# Editing a minibinder against a DUF6692 domain-containing protein

The target was a DUF6692 domain-containing protein from Alphaproteobacteria, possibly just one domain of it.

Target sequence: MKTTFILATGLALALAGCNQNTAIGNDREAQLDPPAEASPIEPASSALQNISTALVKPETMSDADVLAIGGKEGRCVFRLTEVGYPTFVYEPGSQGFIKLNGKLIPVSAAGTDRYTSGDLLVTTRLLDDEGNAGLQAQELIVVPPGAGDELGYRGYSICDQ

The binder was a helical miniprotein of 78 residues.

Starting sequence: SNLEKWMRIFDLRDEFRKEAKKLPGMKSSLISQIERIAAQKANGDLDRHIRYLEELLEAAKKGSAEAVLRMAERILAQ

The target's site combined strand residues, including Arg114, Thr116, Leu121, Thr123, Arg125, Ile141 and Val143, with loops carrying Asp119, Asp128 and the stretch from Gly146 to Glu150. All structures and binding effects here were computed, not measured. Each mutant was built on, and compared with, the best design so far, called the incumbent.

## S64T

On this prediction, S64T made no appreciable difference to binding. Neither serine nor threonine kept contact with the target from this binder loop, and the starting design remained the incumbent.

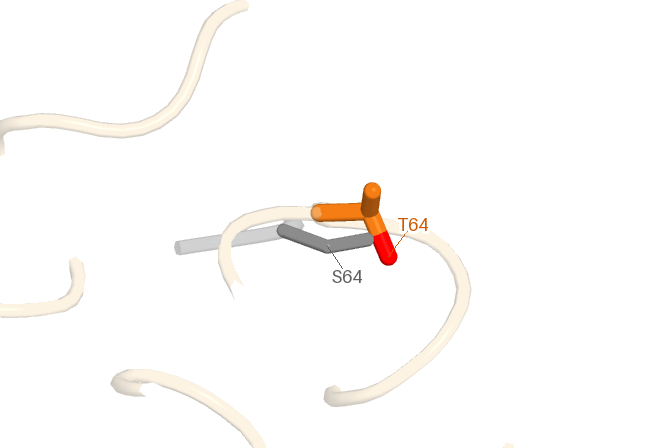
S64T, with no target residue near enough to draw; close-ups show old side chains in gray, new ones in orange and target residues in blue. Here and below, any dashes link polar atoms that lie close in one sampled model; some don't hold up in repeat predictions, and the text doesn't count them.

## F10Y and K21Q

F10Y with K21Q was predicted to bind more loosely than the incumbent. In binder helix 1, Phe10 had rested against target Leu121, Thr123, Ile141 and Val143. Tyrosine kept only Thr123 and hydrogen-bonded to target Glu150, suggesting that its hydroxyl suited the largely nonpolar patch poorly. K21Q also removed a faint contact with target Asp128.

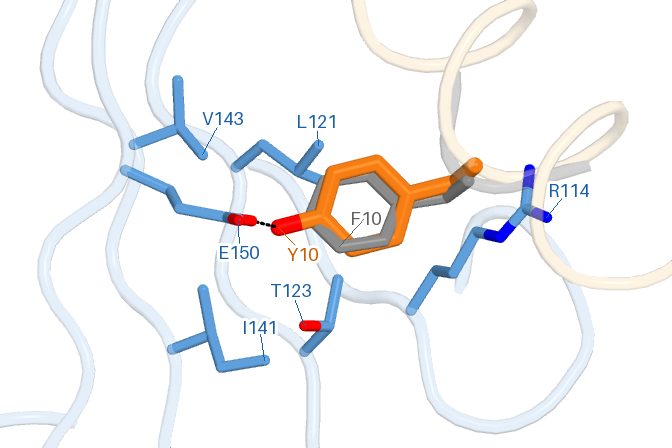
F10Y with target Arg114, Leu121, Thr123, Ile141, Val143 and Glu150.

## W6F and S32E

The W6F and S32E form was predicted to perform far worse. Binder Trp6 had lain against target Val143 and Gly148 to Glu150, hydrogen-bonding to the Ala147 backbone. Phenylalanine, lacking the indole NH, lost that bond and the Glu150 contact. In binder helix 2, Glu32 gained a salt bridge to target Arg125 but approached the like-charged Asp128, so either edit could have contributed.

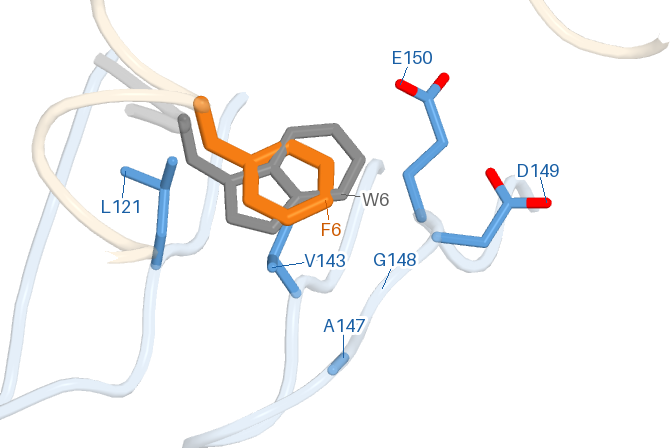
W6F with target Leu121, Val143 and Ala147 to Glu150.

## M7I and H49R

Once M7I and H49R were introduced, modelled binding became far weaker. Binder Met7 had touched target Leu121 and hydrogen-bonded through its backbone to Arg114; the shorter, branched isoleucine only grazed both. Arg49 in binder helix 3 gained salt bridges to target Asp149 and Glu150, but binder Asn2 lost its hold on Gly146 and Ala147 in the same loop.

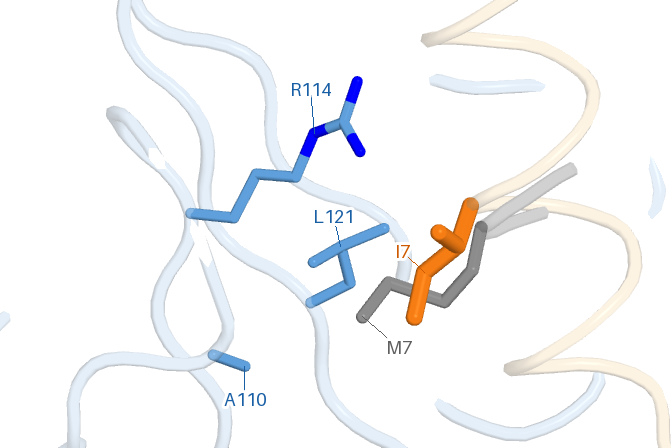
M7I with target Ala110, Arg114 and Leu121.

## L3A and F10Y

L3A with F10Y was expected to weaken binding greatly. Binder Leu3 had covered target Thr116 and Leu121, whereas alanine lay against Asp119. Tyr10 again left target Ile141 and Val143 and bonded to Glu150. New hydrogen bonds from the binder's N-terminus to Asp119 apparently could not offset these losses, or that of the bonds from binder Met7 and Asp14 to target Arg114.

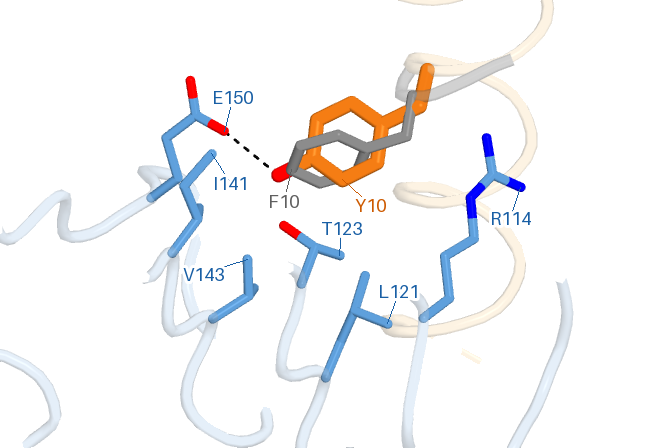
F10Y with target Arg114, Leu121, Thr123, Ile141, Val143 and Glu150.

## L3V

L3V was computed to be a looser binder. Valine exchanged target Thr116 and Leu121 for Asp119, much as alanine had. This single edit suggested that hydrophobicity was not enough without leucine's reach and shape.

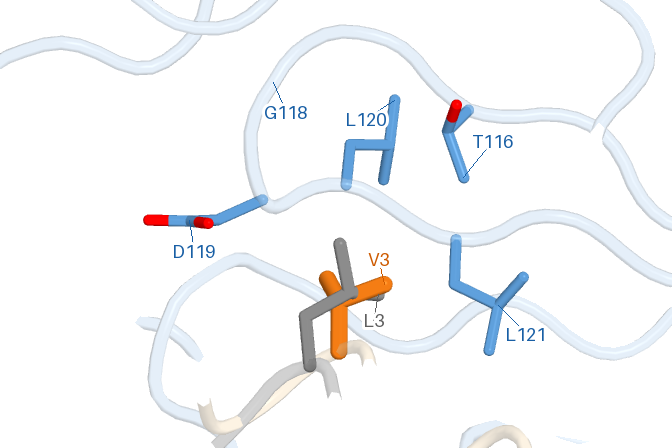
L3V with target Thr116 and Gly118 to Leu121.

## L30R

Against the target, the L30R form was predicted to perform better, and it became the incumbent. Neither residue at this position in binder helix 2 made lasting contact with the target, so the contacts did not explain the gain.

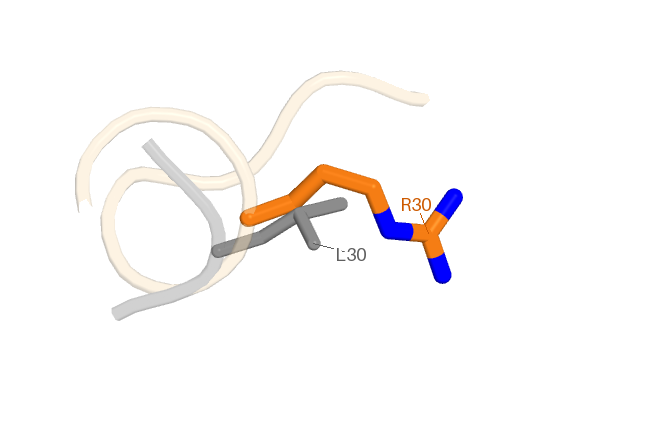
L30R, with no target residue near enough to draw.

## L3P and D11K

With L3P and D11K in place, computed binding was far weaker. Binder Pro3, a poor helix residue, left target Thr116 and Leu121 for Asp119. In helix 1, Lys11 replaced aspartate's salt bridge to target Arg114 with a glancing contact between like charges. Both edits plausibly hurt.

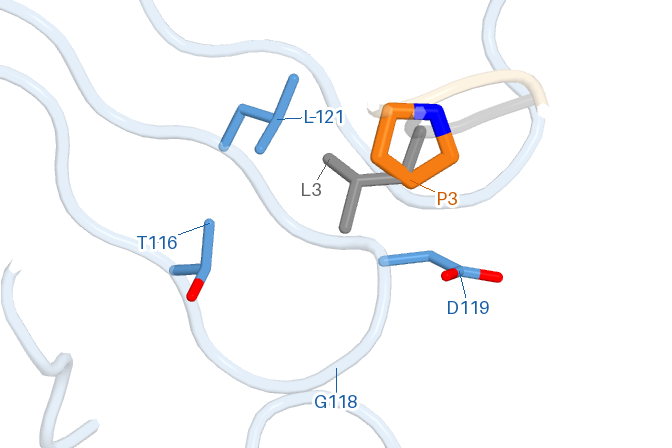
L3P with target Thr116, Gly118, Asp119 and Leu121.

## W6D and R17V

On this prediction, W6D with R17V made binding far weaker. The mutant could not be placed reliably, leaving its contacts unknown. Binder Arg17 had leaned against target Arg125, but the likelier culprit was replacing Trp6's broad ring with an acid beside target Asp149 and Glu150.

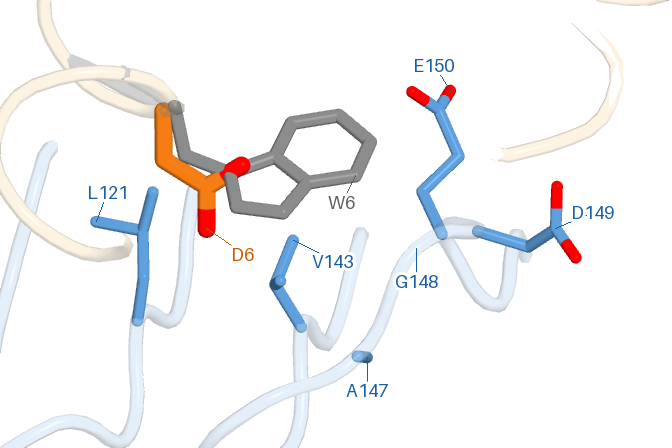
W6D laid onto the earlier design's pose, with target Leu121, Val143 and Ala147 to Glu150.

## D11E and A77S

D11E with A77S was predicted to bind less tightly. Binder Glu11 kept the charge yet lost the salt bridge to target Arg114, and Met7's backbone bond to that arginine went too. Side-chain length therefore seemed to matter, although A77S, off the interface in binder helix 4, could not be excluded.

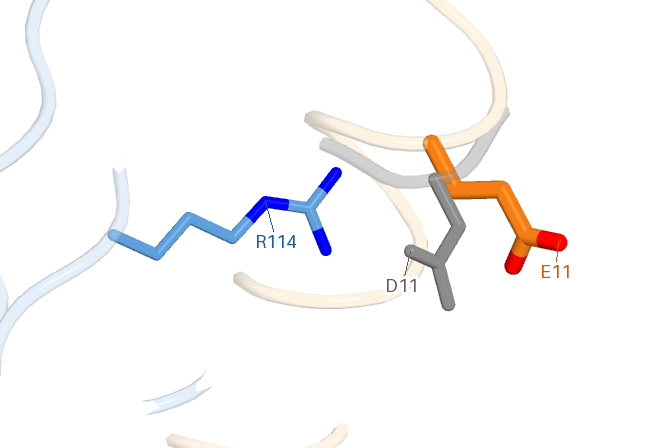
D11E with target Arg114.

## S32D and G44A

The S32D and G44A form outperformed the incumbent in the model and replaced it. Binder Ser32 had only brushed target Arg125; aspartate formed a salt bridge there, without the approach to Asp128 seen for glutamate. In a binder loop, Ala44 settled against target Gly148, which glycine had merely skimmed. Neither edit was tested alone, so the credit stayed with the pair.

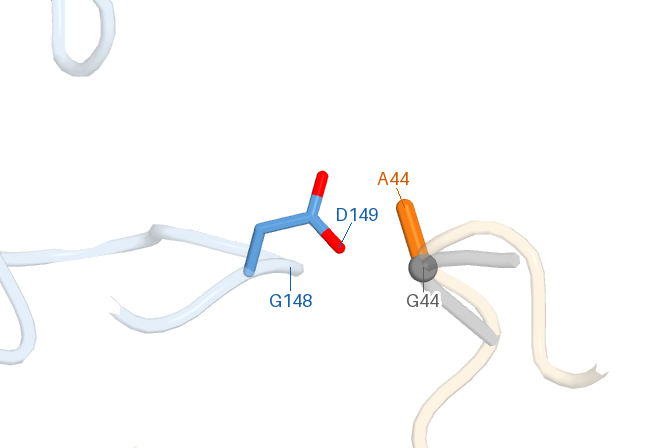
G44A with target Gly148 and Asp149.

## L46Y

Once L46Y was introduced, the design became a far weaker predicted binder. In binder helix 3, tyrosine kept leucine's contact with target Gly148 and added a hydrogen bond to the Ala147 backbone. However, binder Asn2 lost its own bond to Ala147 and its contact with Gly146, suggesting that the larger ring displaced it.

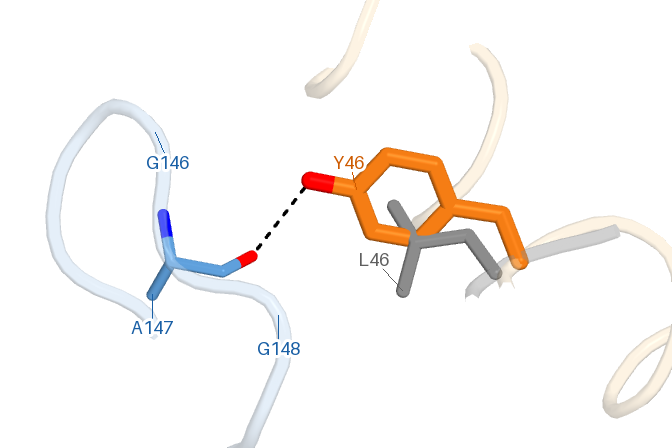
L46Y with target Gly146, Ala147 and Gly148.

## R17N and S28G

R17N with S28G was expected to weaken binding. Binder Arg17 had lain along target Arg125 despite their like charges, and asparagine lost that contact. In binder helix 2, Gly28 gave up serine's hydrogen bond to target Asp128. Either loss could have mattered.

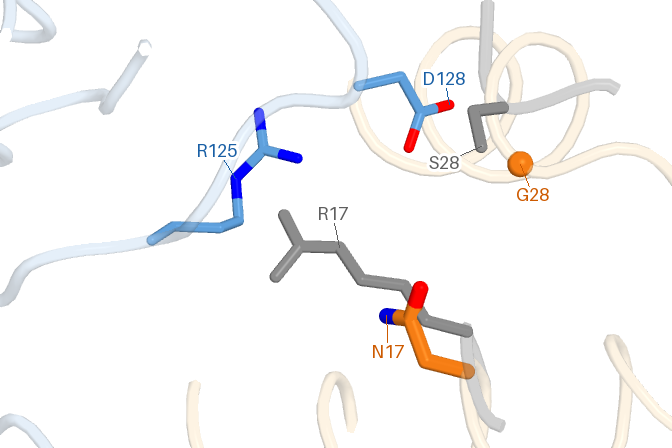
S28G and R17N with target Arg125 and Asp128.

## D11Y

D11Y was modelled as a far looser binder. The neutral ring scarcely met target Arg114, and both the salt bridge and binder Met7's backbone bond disappeared. A new salt bridge from binder Lys21 to target Asp128 apparently did not compensate. This edit isolated the value of Asp11.

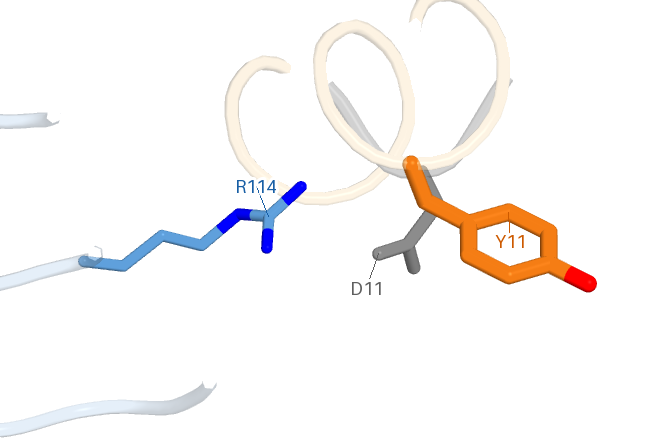
D11Y with target Arg114.

## F10V

Against the target, the F10V form performed far worse in the prediction. Valine lost the whole patch of target Leu121, Thr123, Ile141 and Val143, touching Arg114 instead. Binder Leu3 left Leu121, while binder Met7 and Asp14 lost their bonds to Arg114, as though Phe10 had seated the entire helix.

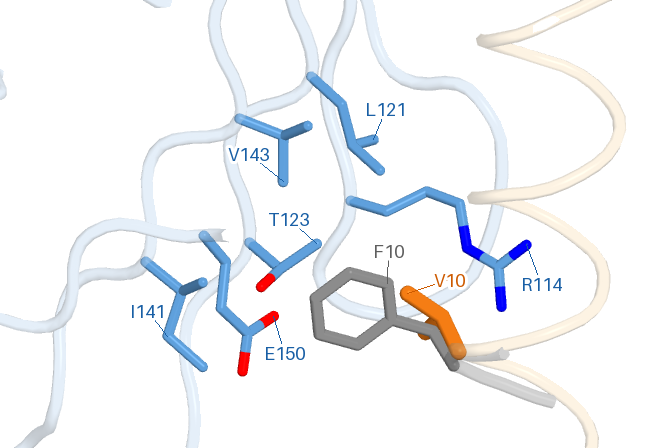
F10V with target Arg114, Leu121, Thr123, Ile141, Val143 and Glu150.

## R17Y

With R17Y introduced, modelled binding became weaker. Tyrosine lost the contact with target Arg125 and only grazed Asp128. As with asparagine, removing a like charge brought no evident benefit, perhaps because arginine's long side chain supplied useful packing.

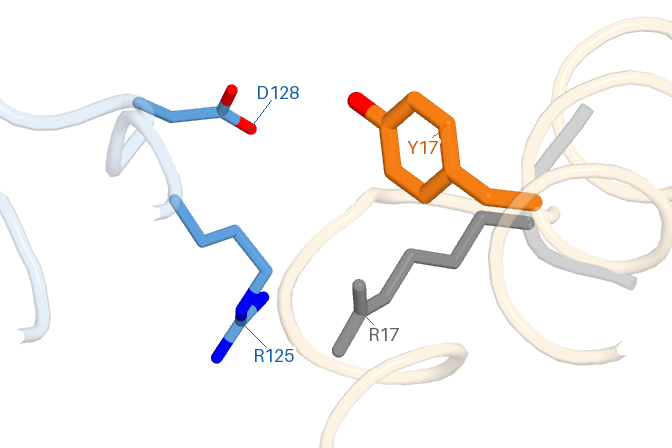
R17Y with target Arg125 and Asp128.

## L3F and S28G

On this prediction, L3F with S28G weakened binding. Binder Phe3 kept target Thr116 but traded Leu121 for Asp119, and binder Met7 lost its backbone bond to target Arg114. Gly28 still hydrogen-bonded to target Asp128, now through its backbone, making position 3 the likelier cause.

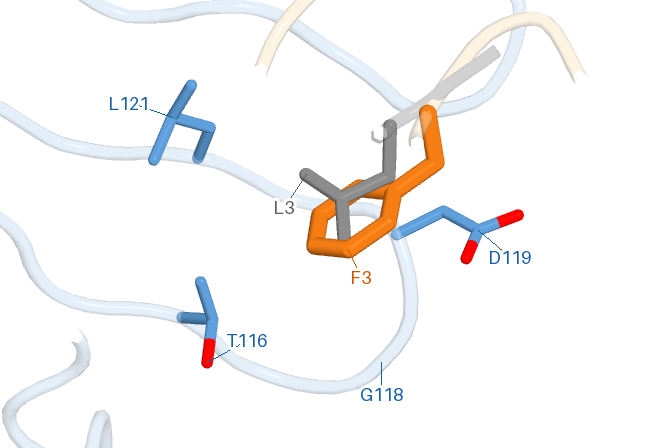
L3F with target Thr116, Gly118, Asp119 and Leu121.

## L3V with Arg30, Asp32 and Ala44 present

L3V was again predicted to bind more loosely than the incumbent. Valine once more left target Thr116 and Leu121 for Asp119, and an added salt bridge from binder Lys21 to target Asp128 did not rescue it.

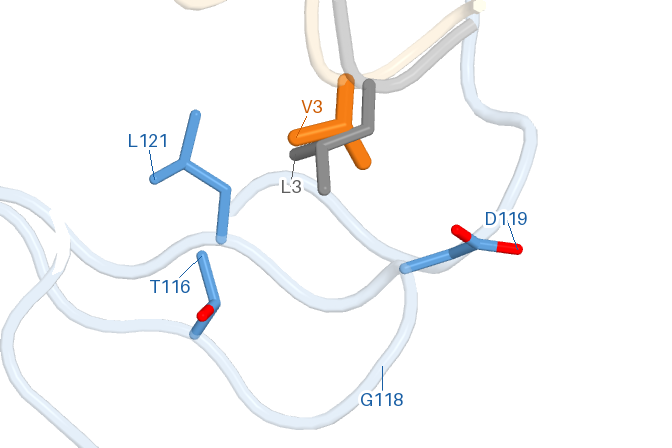
L3V with target Thr116, Gly118, Asp119 and Leu121.

## The resulting design

The best design carried L30R, S32D and G44A. It was predicted to bind far better than the start, with a confidently modelled interface.

Final sequence: SNLEKWMRIFDLRDEFRKEAKKLPGMKSSRIDQIERIAAQKANADLDRHIRYLEELLEAAKKGSAEAVLRMAERILAQ

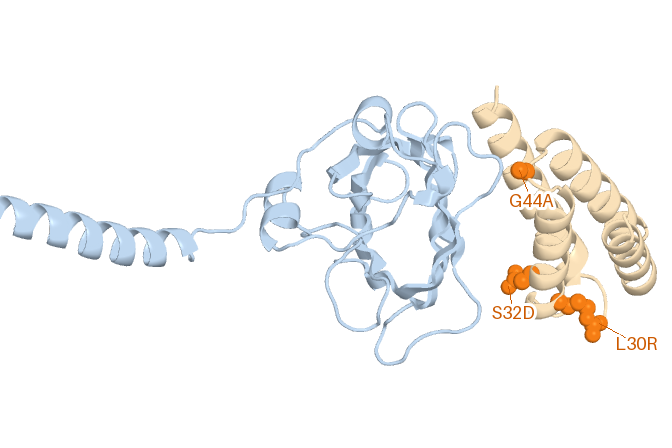
The final complex, with the target pale blue, the binder pale orange and side chains differing from the start as orange spheres.

## What the predictions favored

The predictions favored an interface carried by binder helix 1. Phe10 covered the target's hydrophobic strand patch, and Leu3 reached target Leu121, which every replacement missed. Trp6 offered a broad ring and a hydrogen-bond donor to the target's Ala147 loop, and flexible Met7 met Leu121, although these two were changed only alongside other edits.

Around that core, the models favored acids facing the target's arginines, especially the short Asp11 at Arg114. Binder Asp14 also paired with Arg114, and binder Arg13 with target Glu150, though neither was varied. Binder Arg17 was worth keeping despite its like-charged neighbor. Asp32 at target Arg125 and the small Ala44 at target Gly148 helped as a pair, while Arg30 helped without an evident contact.

The changes to avoid were shrinking or hydroxylating Phe10, replacing Leu3 or Asp11, and adding bulk at position 46. New salt bridges and hydrogen bonds did not improve predicted binding when they came at the expense of helix 1's existing contacts.